# Residue swaps across a nanobody interface with ribosomal protein L7

The target is the 50S ribosomal protein L7 from Bacillota, possibly a single domain of it.

Target sequence: MNQFVDVSKVIGMKQTLKAVKEGKALKVILAEDTDESIKKSIVECCDSHQITVERVETKVGLGKAGGIDRAAAVIAIIK

Starting nanobody: EVQLVESGGGLVQAGGSLRLSCAASGSTRRNFINRWYRQAPGKQRELVASIESDGSTEYVDSVKGRFTISRDNAENTLYLQMNSLKPEDTAVYYCWDLTISPRLRAYWGQGTQVTVSS

Folding the sequences together gives this model.
């Protein structure tokens, strides 16, 4: 009766940028309360690689969604 | 916690139409991507149609112009309108839901059989 699977993902700016540049990212999720310079870097990289960026309100919420015990600024979902 | 239940499958003659539904139940959730997959006997499961949070859609070439994916967020239901059905569309159809809240997870429905007779 398993109706779900864990989603392959990477967490953090460095890993997200690497995944996007390597063509491994399906979608990127960015927390709005993240530092503006980090958000700018993520958005610019994703735009240049035609990757959609989803926004969520908080790093705390994104960390929870990612299954970790801390805030996360950005997560990339891997193909 | 999240359960996806497909309905609307059945036996139909070639050229006919069916509308599949996928009702999602469970706790509060936020969807990113919804998809329909299908698996024909002896074949691997394949993507049929995808709809993103912004409403943009994609289709496998073999169904373009015949199938339409849609979503009713108020009713938490995903649809696949299938027109001009062909015997090669015969398969078990699965809905697939990628959610972020409460956890980032991909969910599968149990599937609904579509059989298209010549």
């Amino acid at each position: 009766m398993n109706q779900f699977v864990d989603v392959s993902k990477v967490i953090g700016m460095k890993q997200t940028l690497k995944a996007v540049k390597e063509g491994k990212a399906l979608k990127v999720i960015l927390a709005e309360d993240t530092d503006e310079s980090i958000k700018k870097s993520i958005v610019e990289c994703c735009d240049s690689h035609q990757i959609t960026v989803e926004r969520v309100e908080t790093k705390v919420g994104l960390g929870k969604a990612g299954g970790i015990d801390r805030a996360a600024a950005v997560i990339a979902i891997i193909k | 916690e999240v359960q996806l239940v497909e309905s609307g499958g059945g036996l139909v003659q070639a050229g006919g139409s069916l509308r599949l539904s996928c009702a999602a139940s469970g706790s509060t959730r936020r969807n990113f991507i919804n998809r329909w997959y299908r698996q024909a006997p002896g074949k691997q499961r394949e993507l049929v149609a995808s709809i993103e949070s912004d409403g943009s859609t994609e289709y496998v070439d073999s169904v373009k112009g015949r199938f339409t994916i849609s979503r009713d967020n108020a009713e938490n239901t995903l649809y696949l309108q299938m027109n001009s059905l062909k015997p090669e569309d015969t398969a078990v159809y699965y809905c697939w839901d990628l959610t972020i809240s409460p956890r980032l997870r991909a969910y599968w429905g149990q599937g609904t059989q579509v059989t298209v007779s010549s």

Every structure and binding outcome here comes from computation; none has been measured.

## CDR3 arginines, Arg35 and Pro102

The first variant carries Arg103Leu. In the starting design, Arg103 sits in the binder's CDR3 and packs against Gly67, in a loop of the target. The predicted effect is strongly negative, so Arg103 stays. The model finds no reliable placement for Leu103. Leucine is shorter and uncharged, and probably cannot replace arginine's long, polar side chain here.

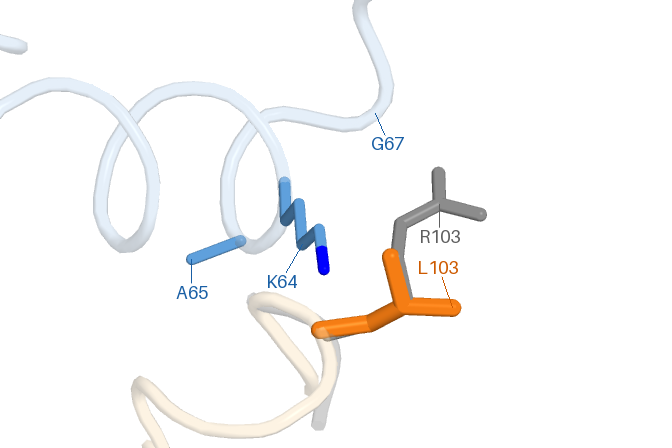
Arg103Leu, with the old side chain in gray, the new one in orange and target residues Lys64, Ala65 and Gly67 in blue. Throughout, dashed lines are the polar contacts of just the one model drawn; the description keeps to bonds found in a majority of the models.

The next variant pairs Arg35Lys with Arg103Glu. The binder's Arg35, in CDR1, only grazes the target's Leu26, while Arg103 packs on Gly67. This pair is predicted to bind far worse, and neither swap is kept. Neither new residue can be placed with confidence. Glutamate reverses the charge at 103, a likely cause, but the two swaps are not separated.

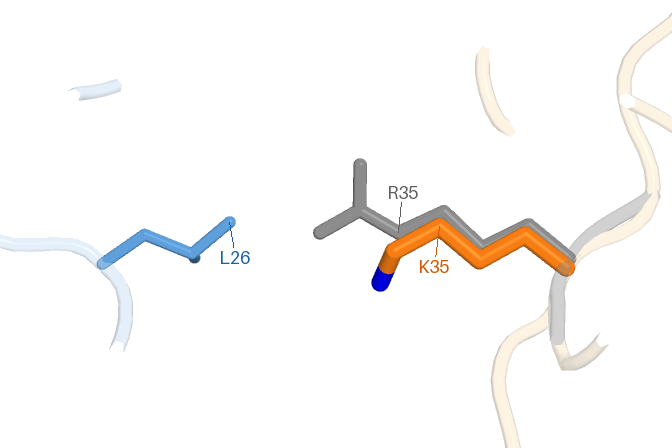
Arg35Lys laid onto the earlier design's pose, near target residue Leu26.

Arg105Gln changes another CDR3 arginine, one that packs on the target's strand residue Phe4. Predicted binding is weaker, and the best design so far keeps Arg105. The modelled position of Gln105 is uncertain. Glutamine gives up the positive charge, which may suit the aromatic face of Phe4.

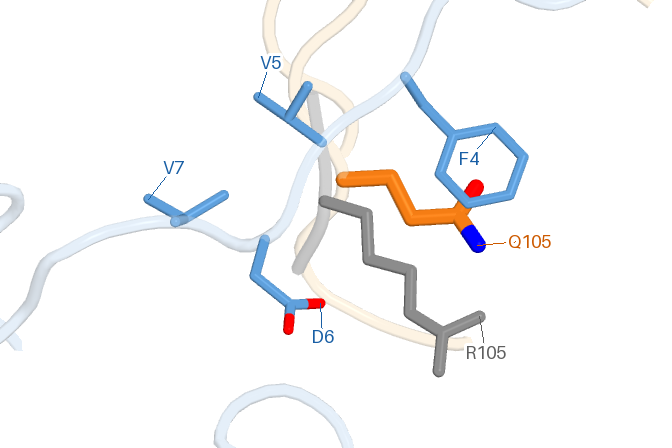
Arg105Gln beside target residues Phe4, Val5, Asp6 and Val7.

Pro102Met falls in the same loop, where the binder's Pro102 makes only slight contact with the target's Lys64 and Ala65. The modelled interaction gets much weaker, and proline remains. No dependable pose emerges for Met102. A longer, hydrophobic side chain may be hard to accommodate where the target offers so little contact.

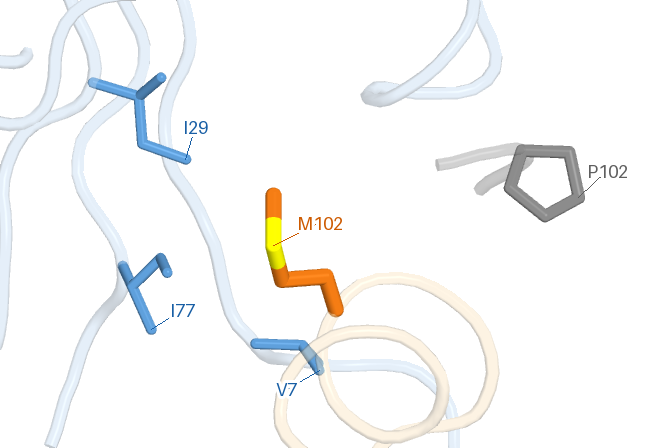
Pro102Met laid onto the earlier design's pose, with target residues Val7, Ile29 and Ile77.

Pro102Ile tests a branched side chain at that position, against the same faint contacts with Lys64 and Ala65. It too is predicted to bind far worse, so Pro102 is retained. Ile102 also lacks a trustworthy placement, and its hydrophobic bulk is again a plausible reason.

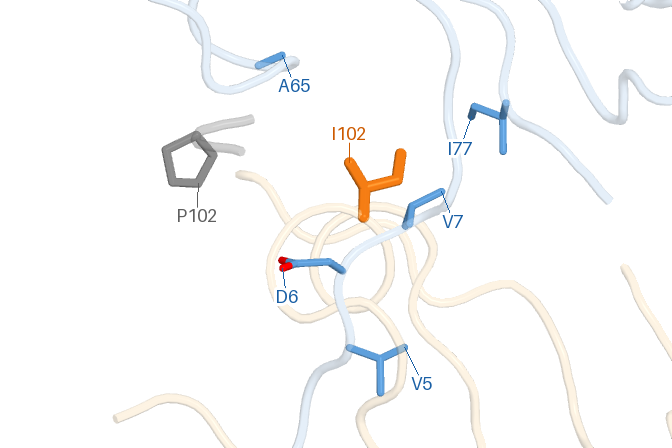
Pro102Ile laid onto the earlier design's pose, with target residues Val5, Asp6, Val7, Ala65 and Ile77.

## CDR2 and the hydrophobic side of CDR3

Glu52Asp and Leu104Ile come together in the next variant. Glu52, in the binder's CDR2, forms a salt bridge with the target's Lys27. Leu104, in CDR3, packs on Ile29, Ala65, Ile75 and Ile77 and shares a backbone-backbone hydrogen bond with Ala65. The predicted effect is strongly positive, and both swaps are carried forward. Asp52 keeps the salt bridge; Ile104 keeps every listed contact and adds packing on Val7. The branched isoleucine may fit this hydrophobic surface well, though the pair cannot show which swap matters more.

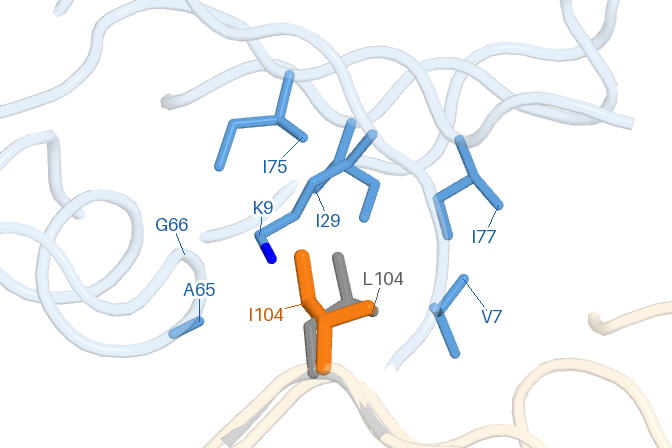
Leu104Ile among target residues Val7, Lys9, Ile29, Ala65, Gly66, Ile75 and Ile77.

Leu98Asn and Ile100Glu alter two more CDR3 residues. In the best design so far, Leu98 packs on the target's Val7, and Ile100 on Ile29 and Glu54. Predicted binding is much weaker, and both hydrophobic residues stay. Neither replacement settles into a credible pose. Glutamate would bring a negative charge towards the target's own Glu54, a likely penalty, but asparagine's share is unknown.

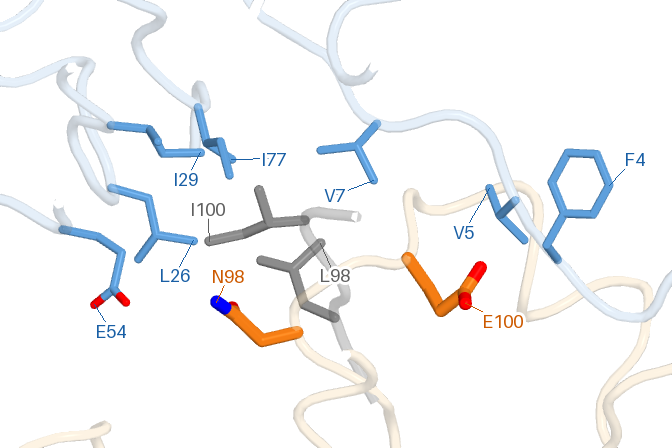
Leu98Asn and Ile100Glu laid onto the earlier design's pose, with target residues Phe4, Val5, Val7, Leu26, Ile29, Glu54 and Ile77.

Asp52Ser is joined by Arg103Val. Asp52 holds the salt bridge with Lys27, and Arg103 now packs on both Ala65 and Gly67. The modelled interaction becomes far weaker, so Asp52 and Arg103 remain. Ser52 makes no lasting contact with the target, and Val103 merely brushes Lys64 and Ala65. Serine has no charge to pair with Lys27, which probably contributes, though the swaps are not tested apart.

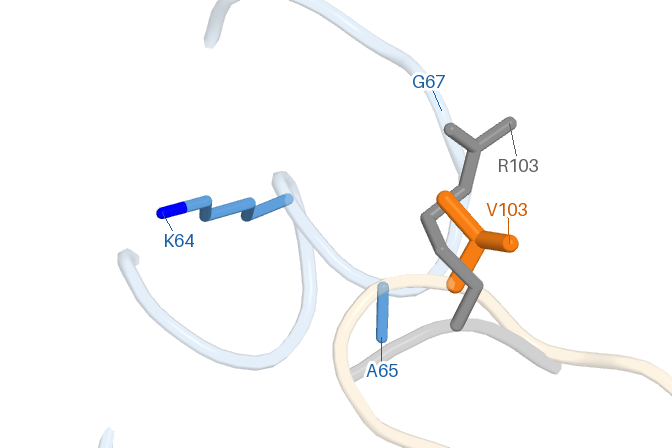
Arg103Val near target residues Lys64, Ala65 and Gly67.

## The CDR3 strand, Arg35 and Ile100

Ala106Gly and Tyr107Phe sit side by side at the end of CDR3. Ala106 shares a backbone-backbone hydrogen bond with the target's Val5, and Tyr107 packs on Phe4. The pair is predicted to bind far worse; alanine and tyrosine are kept. Both new residues are left without a convincing pose. Glycine's flexibility may disturb the backbone pairing, but the contribution of losing tyrosine's hydroxyl cannot be separated.

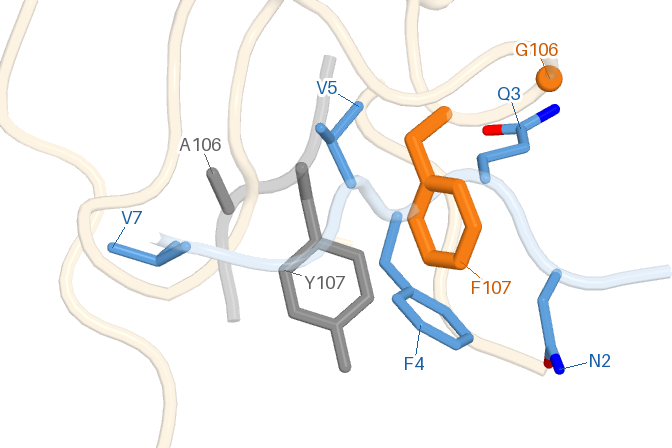
Ala106Gly and Tyr107Phe laid onto the earlier design's pose, with target residues Asn2, Gln3, Phe4, Val5 and Val7.

Arg35Gly returns to CDR1, where Arg35 just reaches the target's Leu26. The predicted effect is strongly negative, and arginine stays. Gly35 has no stable contact, yet others appear: the backbone of Leu4 hydrogen-bonds to Asn2, Trp96 packs on Leu26, and Trp108 packs on Val5. These contacts do not explain the result; Arg35 may instead support the binder's own fold.

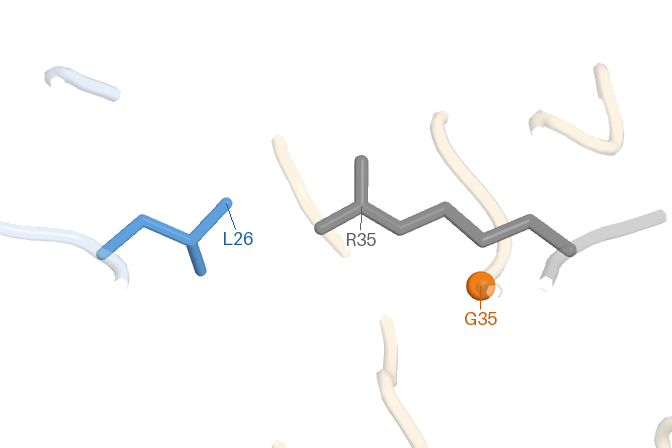
Arg35Gly near target residue Leu26.

Ile100Thr changes the CDR3 residue that packs on the target's Ile29 and Glu54. Predicted binding is weaker, and Ile100 is retained. Thr100 only skims Ile29 and Ala65. Elsewhere, Leu98 gains packing on Ile77, and the side chain of Arg103 hydrogen-bonds to the backbone of Lys64. Threonine is more polar than isoleucine, so it probably gives less hydrophobic cover.

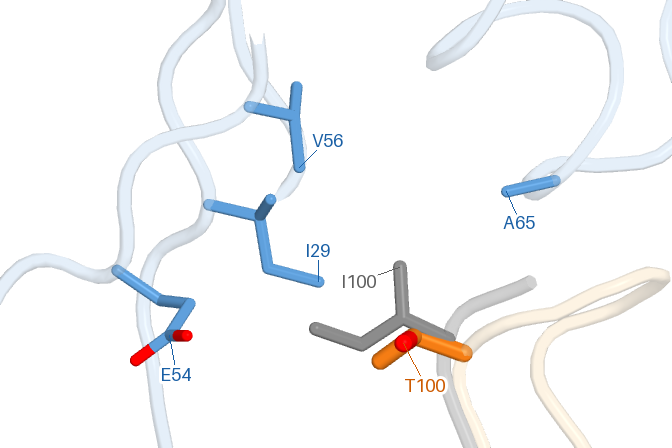
Ile100Thr with target residues Ile29, Glu54, Val56 and Ala65.

## CDR1 and its CDR3 neighbors

Ile33Gly and Leu98Tyr are combined next. Ile33, in CDR1, packs on the target's Lys27, while Leu98 packs on Val7. This variant is predicted to bind far worse, and neither swap is adopted. Gly33 hardly meets Lys27, and Tyr98 packs on Lys27 and Ile77 instead of Val7. Asp52 gains a hydrogen bond to Thr52, but Phe32 loses its packing on Lys27 and Ile29. Glycine's missing side chain is a likely factor, with tyrosine's part unresolved.

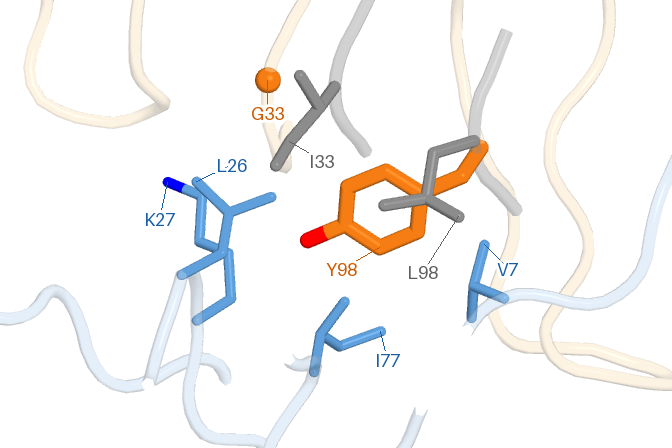
Ile33Gly and Leu98Tyr with target residues Val7, Leu26, Lys27 and Ile77.

Ile104Ala is paired with Arg105Met. Ile104 packs on Val7, Ile29, Ala65, Ile75 and Ile77 and shares the backbone-backbone hydrogen bond with Ala65; Arg105 packs on Phe4. The predicted effect is strongly negative, leaving Ile104 and Arg105 in place. The model cannot position either replacement reliably. Alanine is probably too small to cover so many hydrophobic neighbors, although methionine may also contribute.

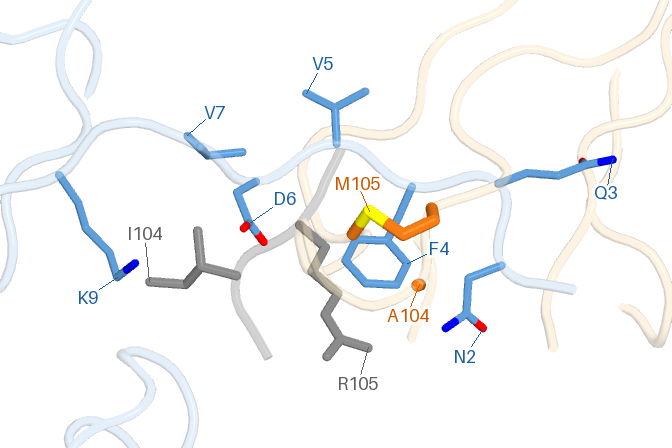
Ile104Ala and Arg105Met laid onto the earlier design's pose, with target residues Asn2, Gln3, Phe4, Val5, Asp6, Val7 and Lys9.

Arg105Ile comes with Ala106Val, again where Arg105 packs on Phe4 and Ala106 pairs through its backbone with Val5. The modelled interaction gets weaker, and the original residues stay. Ile105 still packs on Phe4, while Val106 keeps the backbone bond and adds packing on Val7. Leu4's backbone also gains a hydrogen bond to Asn2, and Gln110 packs on Met1 and bonds to its backbone. Contacts alone do not account for the decline; the lost positive charge at 105 may.

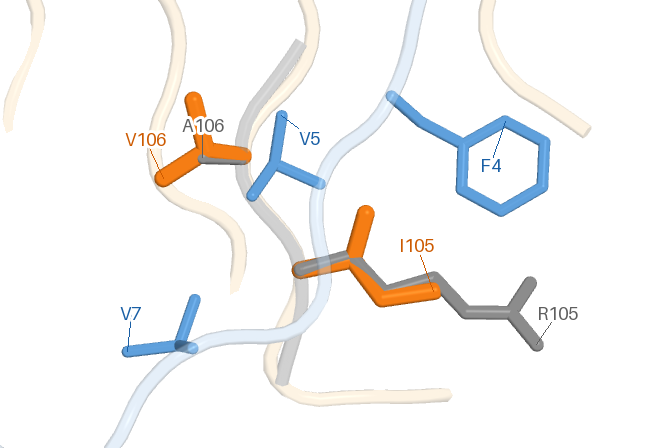
Arg105Ile and Ala106Val with target residues Phe4, Val5 and Val7.

Phe32Trp enlarges an aromatic residue in CDR1. Phe32 packs on the target's Lys27, Ile29, Glu54 and Ile77. Weaker binding is predicted, so phenylalanine remains. Trp32 has no persistent contact with the target, although Arg103's side chain gains a hydrogen bond to the backbone of Lys64. Tryptophan is probably too bulky for the space phenylalanine occupies.

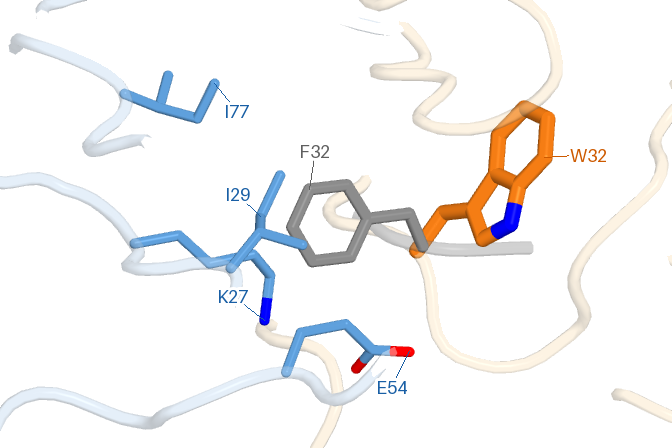
Phe32Trp with target residues Lys27, Ile29, Glu54 and Ile77.

Pro102Ser places a small polar residue where proline lightly touches Lys64 and Ala65. The variant is predicted to bind better, and Ser102 joins the best design so far. Its own contacts remain just as slight. Elsewhere, Arg30's side chain hydrogen-bonds to the backbone of Arg55, and Asp52 hydrogen-bonds to Thr52 but lies close to the like-charged Glu54. Packing of Leu98 and Ile104 on Val7, and of Ile100 on Ile29, disappears. With contacts both gained and lost, the cause is unclear; a small polar side chain may simply suit this sparse spot.

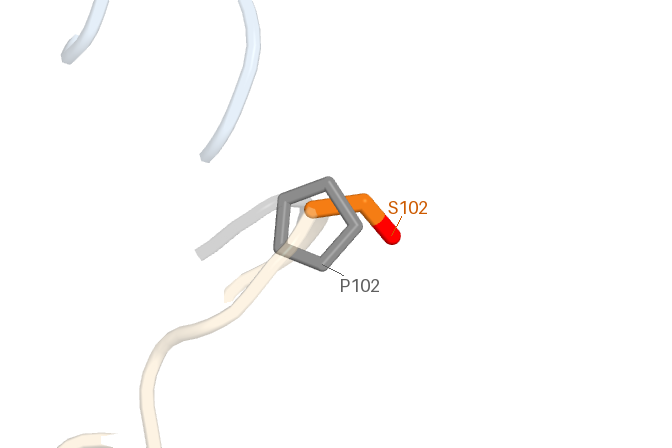
Pro102Ser, where no target residue lies close enough to be drawn.

## The resulting complex

The overall best design carries Glu52Asp, Leu104Ile and Pro102Ser. It is predicted to bind far better than the starting nanobody, with moderate confidence in the modelled interface.

Best design: EVQLVESGGGLVQAGGSLRLSCAASGSTRRNFINRWYRQAPGKQRELVASIDSDGSTEYVDSVKGRFTISRDNAENTLYLQMNSLKPEDTAVYYCWDLTISSRIRAYWGQGTQVTVSS

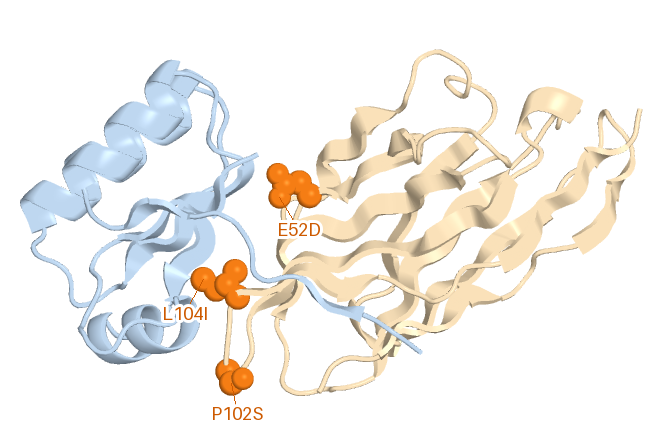
The whole complex, with the target in pale blue, the binder in pale orange and the side chains that differ from the start as orange spheres.

## What this target wants from a binder

The predictions favor an acidic residue at binder position 52, facing Lys27: glutamate and aspartate both form the salt bridge, while serine loses it in a paired variant. They also favor hydrophobic side chains at 100 and 104, over Ile29 and Ala65. Threonine at 100 is predicted to be worse on its own; the case against alanine at 104 is less certain because it was paired.

In CDR1, phenylalanine at 32 is favored over tryptophan, and Ile33 is worth keeping, though glycine was tested there only in a pair. Arg35 also merits keeping despite its scant contact.

Arginine is favored at 103, near Ala65 and Gly67, and at 105, where it packs on Phe4 and, in the best design, also forms a salt bridge with Asp6. Residues 106 and 107 supply backbone pairing with Val5 and aromatic packing on Phe4, but their swaps were never isolated. At 102, small and polar is favored over large and hydrophobic. The main things to avoid are lost charge at 52, 103 or 105, and polar or undersized replacements in the hydrophobic center.